# Substitutions in a nanobody against Protein yippee-like

The target was Protein yippee-like, a eukaryotic protein.

Target sequence: MEDLVGPRLYSCFNCRNHVSLHDDIISKAFQGRNGRAFLFSHAMNISVGPKEDRHLITGLHTVADIYCGDCREVLGWKYVRAYEASQKYKEGKFIFEKAKIVKENW

Starting nanobody (VHH), numbered sequentially along the chain: QVQLVESGGGLVQAGGSLRLSCAASGSTSSIYAMGWYRQAPGKERELVAAIRIGDGTAYYADSVKGRFTISRDNAKNTVYLQMNSLKPEDTAVYYCAAGINDVEFSYWGQGTQVTVSS

Modelled complex:
Amino acid sequence: MEDLVGPRLYSCFNCRNHVSLHDDIISKAFQGRNGRAFLFSHAMNISVGPKEDRHLITGLHTVADIYCGDCREVLGWKYVRAYEASQKYKEGKFIFEKAKIVKENW
Amino acid sequence: QVQLVESGGGLVQAGGSLRLSCAASGSTSSIYAMGWYRQAPGKERELVAAIRIGDGTAYYADSVKGRFTISRDNAKNTVYLQMNSLKPEDTAVYYCAAGINDVEFSYWGQGTQVTVSS
Repeated sequence: MEDLVGPRLYSCFNCRNHVSLHDDIISKAFQGRNGRAFLFSHAMNISVGPKEDRHLITGLHTVADIYCGDCREVLGWKYVRAYEASQKYKEGKFIFEKAKIVKENW
Repeated sequence: QVQLVESGGGLVQAGGSLRLSCAASGSTSSIYAMGWYRQAPGKERELVAAIRIGDGTAYYADSVKGRFTISRDNAKNTVYLQMNSLKPEDTAVYYCAAGINDVEFSYWGQGTQVTVSS
């Protein structure tokens, strides 16, 4: 059984619903509402809230908060659109706040 | 509780230069980033430049790269925007902004008018 450890997961801090993979981290260099935050290429078992525009240090973005699909806790946000060309790599990507996720299967 | 005071705006001829300053006061140890947005009449507020206070990493809108420089003086809790080679399309109200995280800028100045005549 070569995969005894399995994929390294992150789960919702509140209900342990699986929401992302460690291997999907694009960047750890973000600061969220509740401390450190990580940018992920994919997310699972989440729902996307209303879109809103925010003025970020890197320019205007359209974002939406993301919620755990099971318990509906806010876990971070999704970048829906980036208006600066240098920031387009964020489009479709997800921020999970480190305080809102727990390691699972590590 | 961060207050931001801009200075340095005014009227300038095309091709000229201005230097904007933004001094922060209050709970300044919590400031993660400061920067400048601008708004021309009938347009949405847009990024000009921003700087991360801790390491000095700067971000610029494409329209100002090579012409504008943002800098910081952490001892004075002040950021500066050096604006060179000004164009009429740079005419706008320039707002200083500050934030405590990457969620959004939370604190805004009252704005300073920059007018570039042809």

All structures and changes in binding described here came from computation, not from measurement.

## 1. V103L

The CDR3 substitution V103L was predicted to be tolerated, with binding about unchanged. Valine had rested against target G32, R33 and W77, and the longer leucine kept R33 and W77 but left G32. In the nanobody framework, Y37 lost its hydrogen bond to the backbone of target G59, and L47 lost contact with target E84. The starting design remained the current lead.

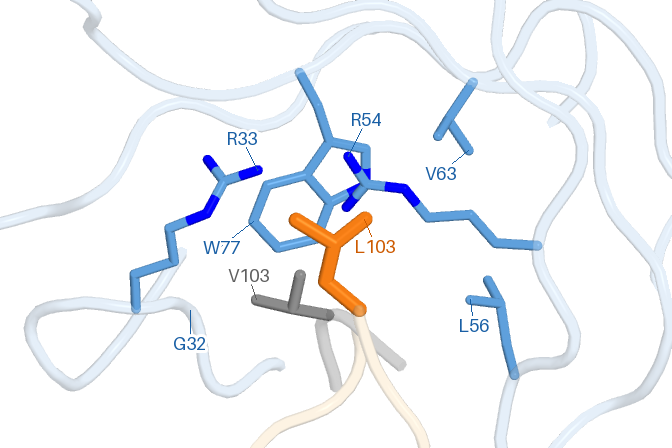
V103L near target G32, R33 and W77, with the old side chain in gray, the new one in orange and target residues in blue. Here and below, any dashes link polar atoms that lie close in one sampled model; a bond that most other predictions lack is treated as absent in the text.

## 2. I100T/F105R

Combining I100T/F105R in CDR3 was predicted to diminish binding severely, and the variant could not be placed reliably on the target. I100 had only grazed target Q31, whereas F105 had lain against target L56 and I57 and shared a backbone hydrogen bond with H55. A charged arginine may have suited that hydrophobic surface poorly, although its effect could not be separated from the threonine's. Neither was kept.

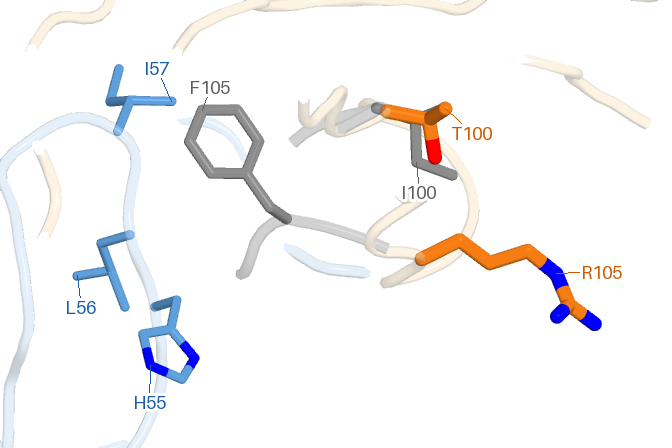
I100T/F105R laid onto the earlier design's pose, beside target H55, L56 and I57.

## 3. V103L/E104Q/F105Y

The CDR3 variant V103L/E104Q/F105Y was predicted to boost binding. L103 again touched target R33 and W77. E104 had leaned on target R54, while the neutral glutamine only brushed R54, H55 and L56. Y105 preserved the phenylalanine's contacts, and its hydroxyl added a hydrogen bond to the backbone of target I57. In CDR2, R52 gained a hydrogen bond to the backbone of target A29, and Y59 lost contact with I57.

The new hydrogen bonds may have helped, but no single substitution could be credited. All three were carried forward as the current lead.

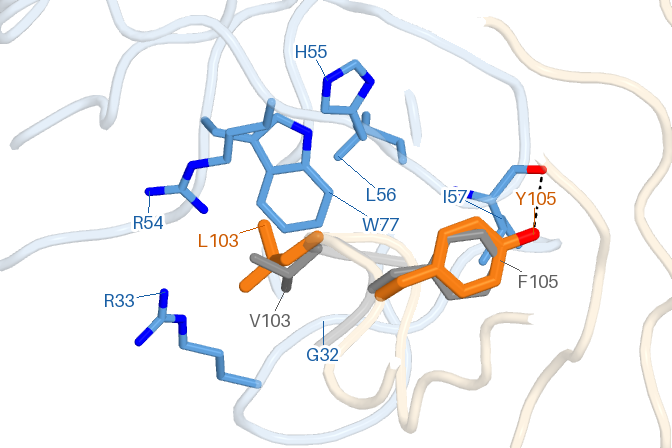
V103L and F105Y with target R33, H55, L56, I57 and W77.

## 4. D102H

D102H, in CDR3, was predicted to be highly damaging. The aspartate had sat against target F30 and hydrogen-bonded to the backbone of target Q31 through both its main chain and its side chain. With histidine, no dependable binding mode emerged, perhaps because the bulkier ring could not reproduce that close fit. D102 was retained.

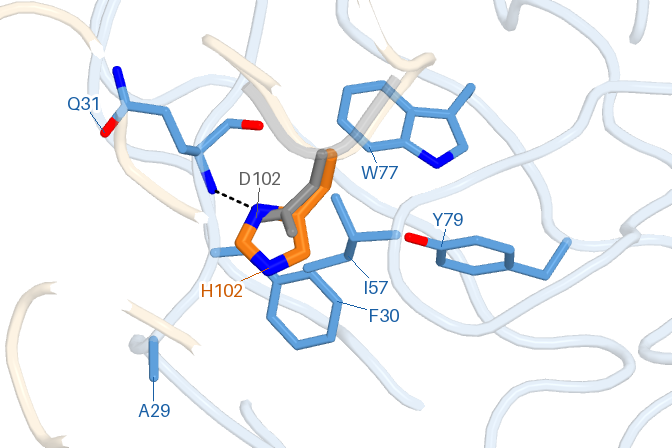
D102H among target F30, Q31, W77 and Y79.

## 5. Q104D

Predicted binding was essentially unaffected by Q104D. The glutamine had made only glancing contact with target R54, H55 and L56, and the aspartate instead formed a salt bridge with target R33. Such a pair can yield little at an exposed site, where water already solvates both charges, which may be why it brought no gain. The current lead kept Q104.

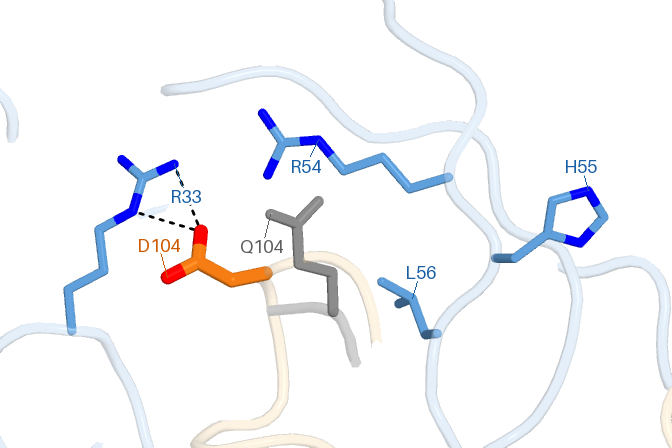
Q104D beside target R33, R54, H55 and L56.

## 6. N101Y

The modelling indicated that N101Y would sharply diminish binding. This CDR3 asparagine had nestled against target Q31 and G32, and the tyrosine variant had no credible placement on the target. Glycine lets a partner come very close to the backbone, so a large aromatic ring may have lacked room there. The asparagine stayed.

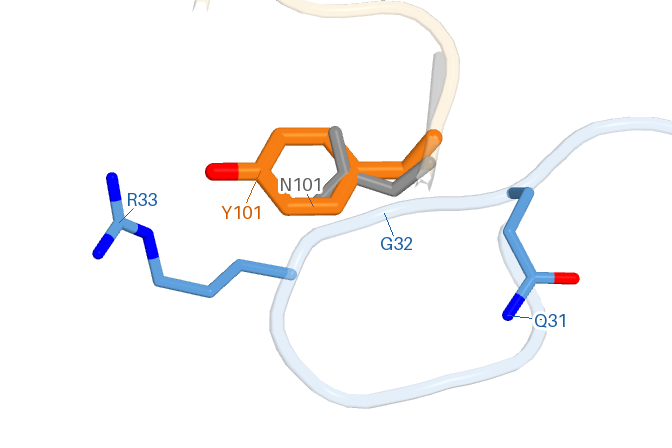
N101Y next to target Q31, G32 and R33.

## 7. Y105M

Y105M was predicted to be advantageous. Methionine maintained the backbone hydrogen bond with target H55 and the contact with I57, but gave up the contact with L56 and the hydroxyl's bond to the I57 backbone. Meanwhile, nanobody R52 and Y59 came to rest against target I57, and Q104 against target R54.

A flexible hydrophobic chain may have let these residues settle closer than a rigid ring had. The tyrosine's extra hydrogen bond was evidently dispensable, and this variant became the current lead.

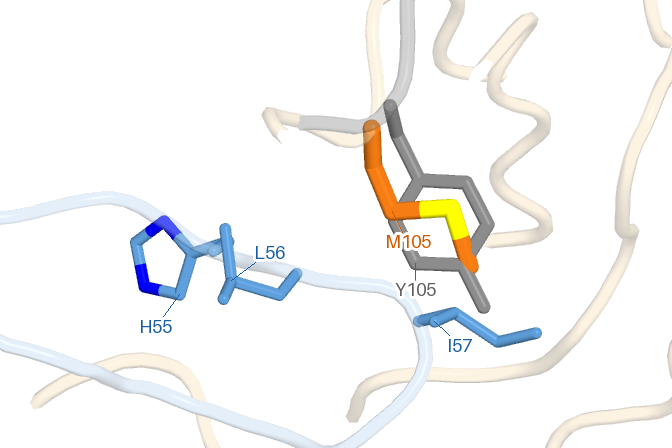
Y105M alongside target H55, L56 and I57.

## 8. Y32D/Y59F/D102Y

Y32D/Y59F/D102Y, which altered all three CDRs, was predicted to be very damaging and left the binding mode unresolved. In the current lead, Y32 had contacted target Q31, Y59 had covered target I57 and T58, and D102 had gripped the Q31 backbone. A large ring at 102 recalled the histidine variant, but the new charge at 32 or the missing hydroxyl at 59 could also have contributed. The variant was discarded.

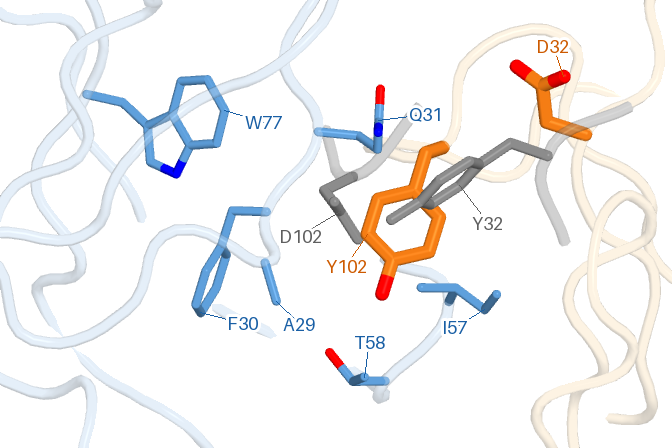
D102Y and Y32D near target F30, Q31, I57 and T58.

## 9. Y32G/Y59F/D102E

For Y32G/Y59F/D102E, the prediction was a steep fall in binding, with no trustworthy model of the complex. Glycine removed the side chain that had met target Q31, and phenylalanine removed a hydroxyl from the ring beside target I57 and T58. Glutamate preserved the charge at 102 but lengthened its reach, possibly spoiling the bond to the Q31 backbone. These effects could not be told apart, and the current lead stood.

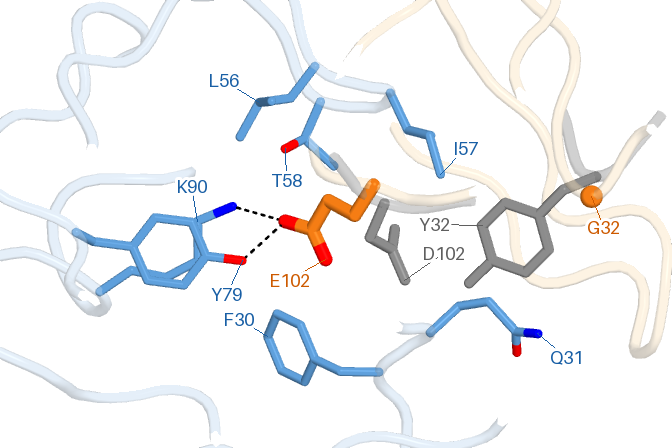
D102E and Y32G near target F30, Q31, I57 and T58.

## 10. D102S

D102S was predicted to diminish binding. Serine retained the contact with target F30 and the hydrogen bonds to the Q31 backbone, and it also settled against Q31 and W77, so the contacts did not explain the decline. The loss was milder than with histidine, suggesting that a small polar residue fitted here but that aspartate's shape or charge offered something more. D102 was kept.

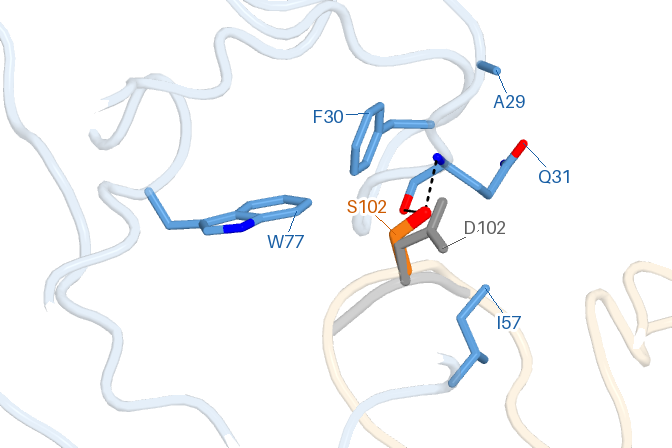
D102S with target F30, Q31 and W77.

## 11. G99A

Near the start of CDR3, G99A was predicted to boost binding. The glycine had made no consistent contact with the target, and the new methyl group just reached target I57, while nanobody R52 lost its contact with that residue. So faint a touch hardly accounted for the gain; alanine may also have restricted the loop's flexibility. The current lead now included A99.

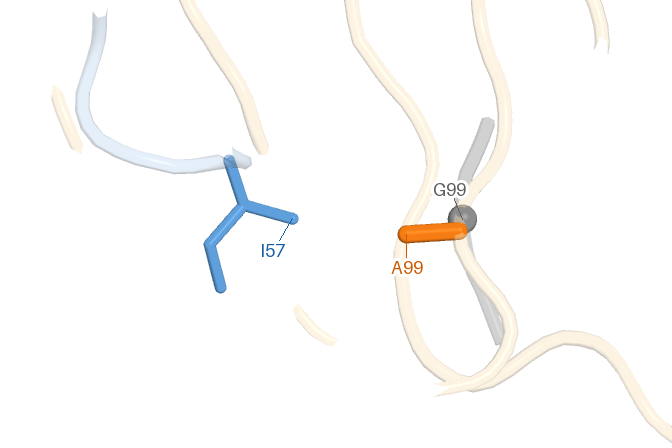
G99A beside target I57.

## 12. A99G/S106P

A99G/S106P, which restored the glycine and put a proline late in CDR3, was predicted to be advantageous. Position 99 lost its light touch on target I57, and neither serine nor proline at 106 consistently met the target. The intervening residues shifted, however. N101 gained a hydrogen bond to the backbone of target G32, and L103 traded contact with G32 for contact with target R54 and a backbone hydrogen bond to it. Q104 drew away from R54, and M105 lost its backbone bond with target H55.

This variant differed from variant 7 only by S106P and surpassed it in the predictions, which pointed to the proline. Its ring restricts the backbone and may have held the loop in a favorable shape. G99 and P106 passed into the current lead.

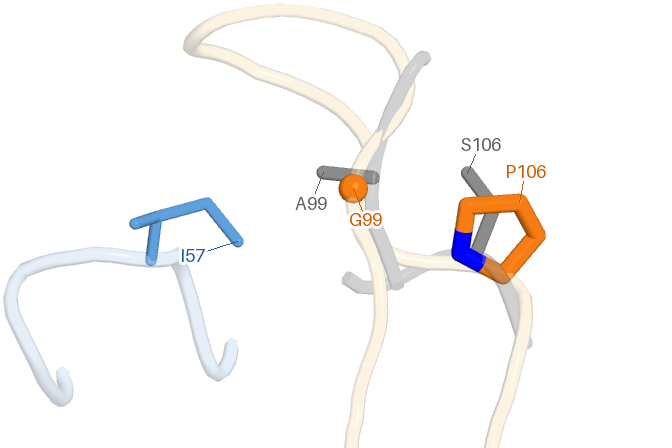
A99G/S106P shown with target I57.

## 13. A33T

In CDR1, A33T was predicted to diminish binding greatly. Both alanine and threonine lay against target I57, so the contacts alone gave no explanation. Threonine is branched and polar, and it may have crowded the isoleucine or buried a hydroxyl without a partner. The alanine was retained.

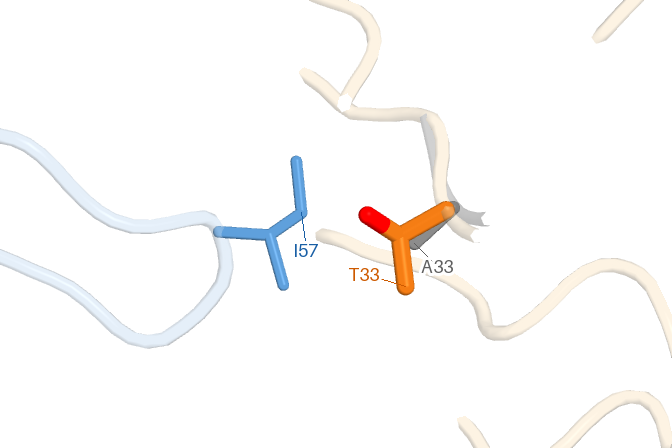
A33T against target I57.

## 14. L103R

L103R was predicted to be tolerated, with no clear gain or loss. Leucine had contacted target R33, R54, V63 and W77, with a backbone hydrogen bond to R54. Arginine kept the R33 and W77 contacts and formed salt bridges with target E52 and D65, while nanobody Q104 gained contact with R33.

However, it gave up leucine's other interactions and brought a positive charge close to R33 and R54. These effects may have cancelled, and L103 stayed in the current lead.

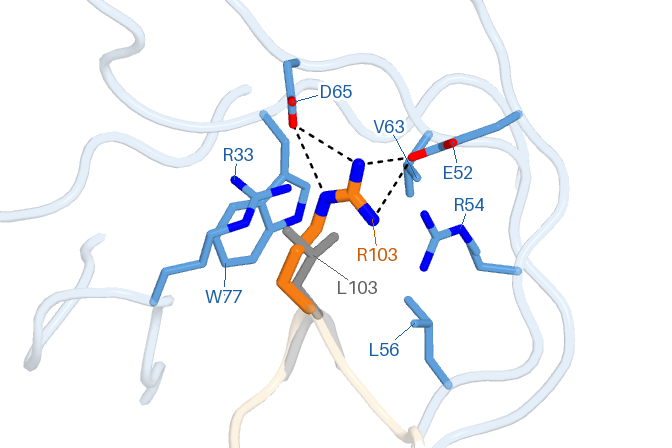
L103R among target R33, E52, R54, D65 and W77.

## 15. A33I/A50M/L103Y

A heavy loss of binding was predicted for A33I/A50M/L103Y, whose position on the target could not be established. A33 in CDR1 and A50 in CDR2 had both touched target I57, and L103 had occupied the patch around target V63 and W77. Every replacement added bulk. Crowding around I57 would agree with the A33T result, although no substitution was isolated here. None was adopted.

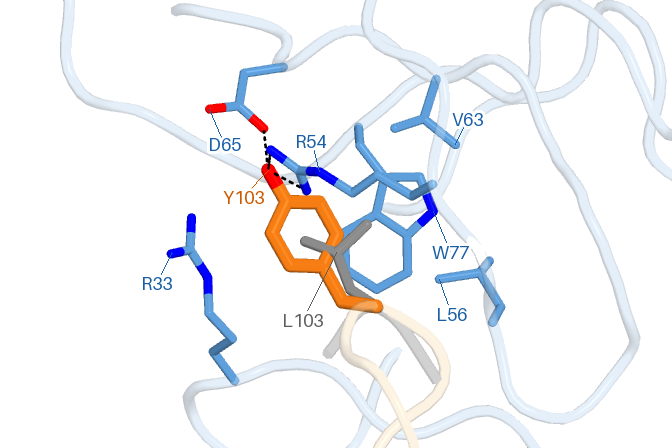
L103Y with target R33, R54, V63 and W77.

## 16. Y32F

The CDR1 substitution Y32F was predicted to be neutral for binding. Phenylalanine preserved the tyrosine's contact with target Q31 and added one with target I57. The hydroxyl therefore seemed to contribute little, but removing it offered no advantage, and Y32 remained.

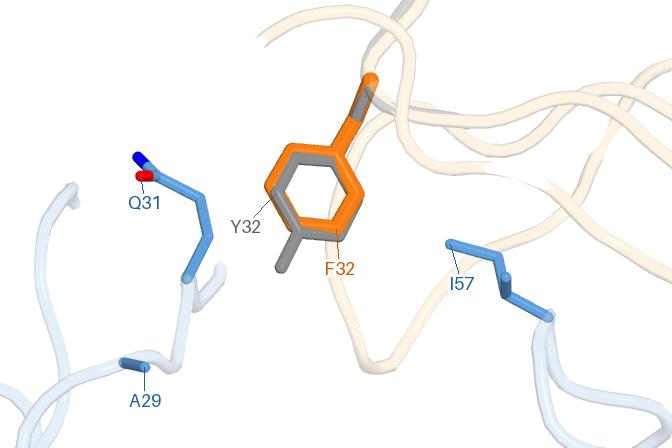
Y32F near target A29, Q31 and I57.

## 17. R52H/L103D/M105F

R52H/L103D/M105F was predicted to be severely damaging, and no convincing complex was obtained. Histidine replaced the CDR2 arginine that had reached the backbone of target A29. Aspartate put a short, charged group where leucine had met target V63 and W77, and phenylalanine replaced the methionine lying along target H55, L56 and I57. Since the starting design had accommodated F105, the other two were likelier causes, though this was not tested. The current lead was unchanged.

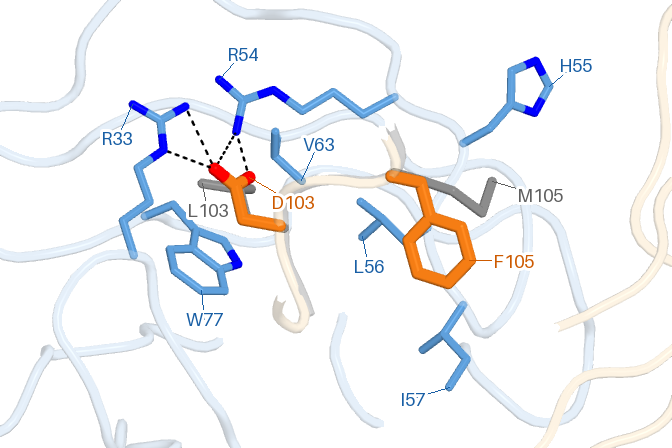
L103D and M105F with target R33, H55, I57, V63 and W77.

## The final design and what the predictions favored

Variant 12 was the best overall. It carried V103L/E104Q/F105M/S106P, had a confidently modelled interface and was predicted to bind far better than the starting design.

Final sequence: QVQLVESGGGLVQAGGSLRLSCAASGSTSSIYAMGWYRQAPGKERELVAAIRIGDGTAYYADSVKGRFTISRDNAKNTVYLQMNSLKPEDTAVYYCAAGINDLQMPYWGQGTQVTVSS

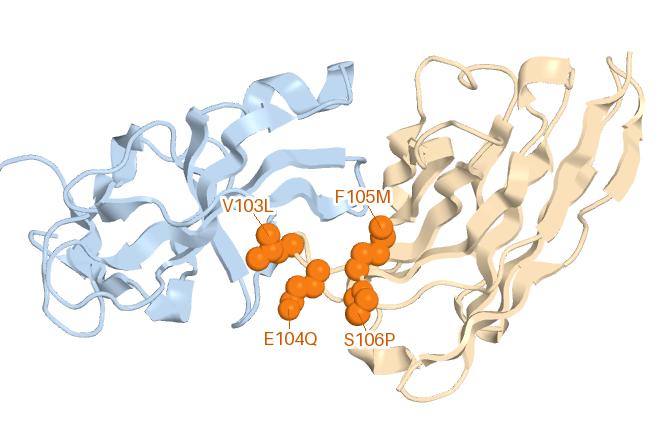
The whole final complex, with the target in pale blue, the nanobody in pale orange and side chains that differ from the start as orange spheres.

The predictions favored compact polar residues against the target's F30–G32 stretch. Nanobody N101 and D102 hydrogen-bonded to its backbone, with R52 reaching neighboring A29. Rings at 101 or 102 were best avoided, and even serine fell short of aspartate. Either tyrosine or phenylalanine served at 32, beside target Q31.

Around the target's H55–G59 stretch, the models favored close hydrophobic contact without added bulk. Nanobody A33, A50 and M105 converged on I57, with alanine preferred to threonine at 33 and methionine to tyrosine at 105. Y37, L47, Y59 and W108 covered the rest of the stretch, and Y37 also hydrogen-bonded to its backbone.

Position 103 accepted valine, leucine or arginine, each offering a nonpolar portion to target R33 and W77, while 104 accepted an amide or an acid. New salt bridges at either position brought no predicted gain. Proline was favored at 106, apparently because it shaped CDR3 without needing to touch the target.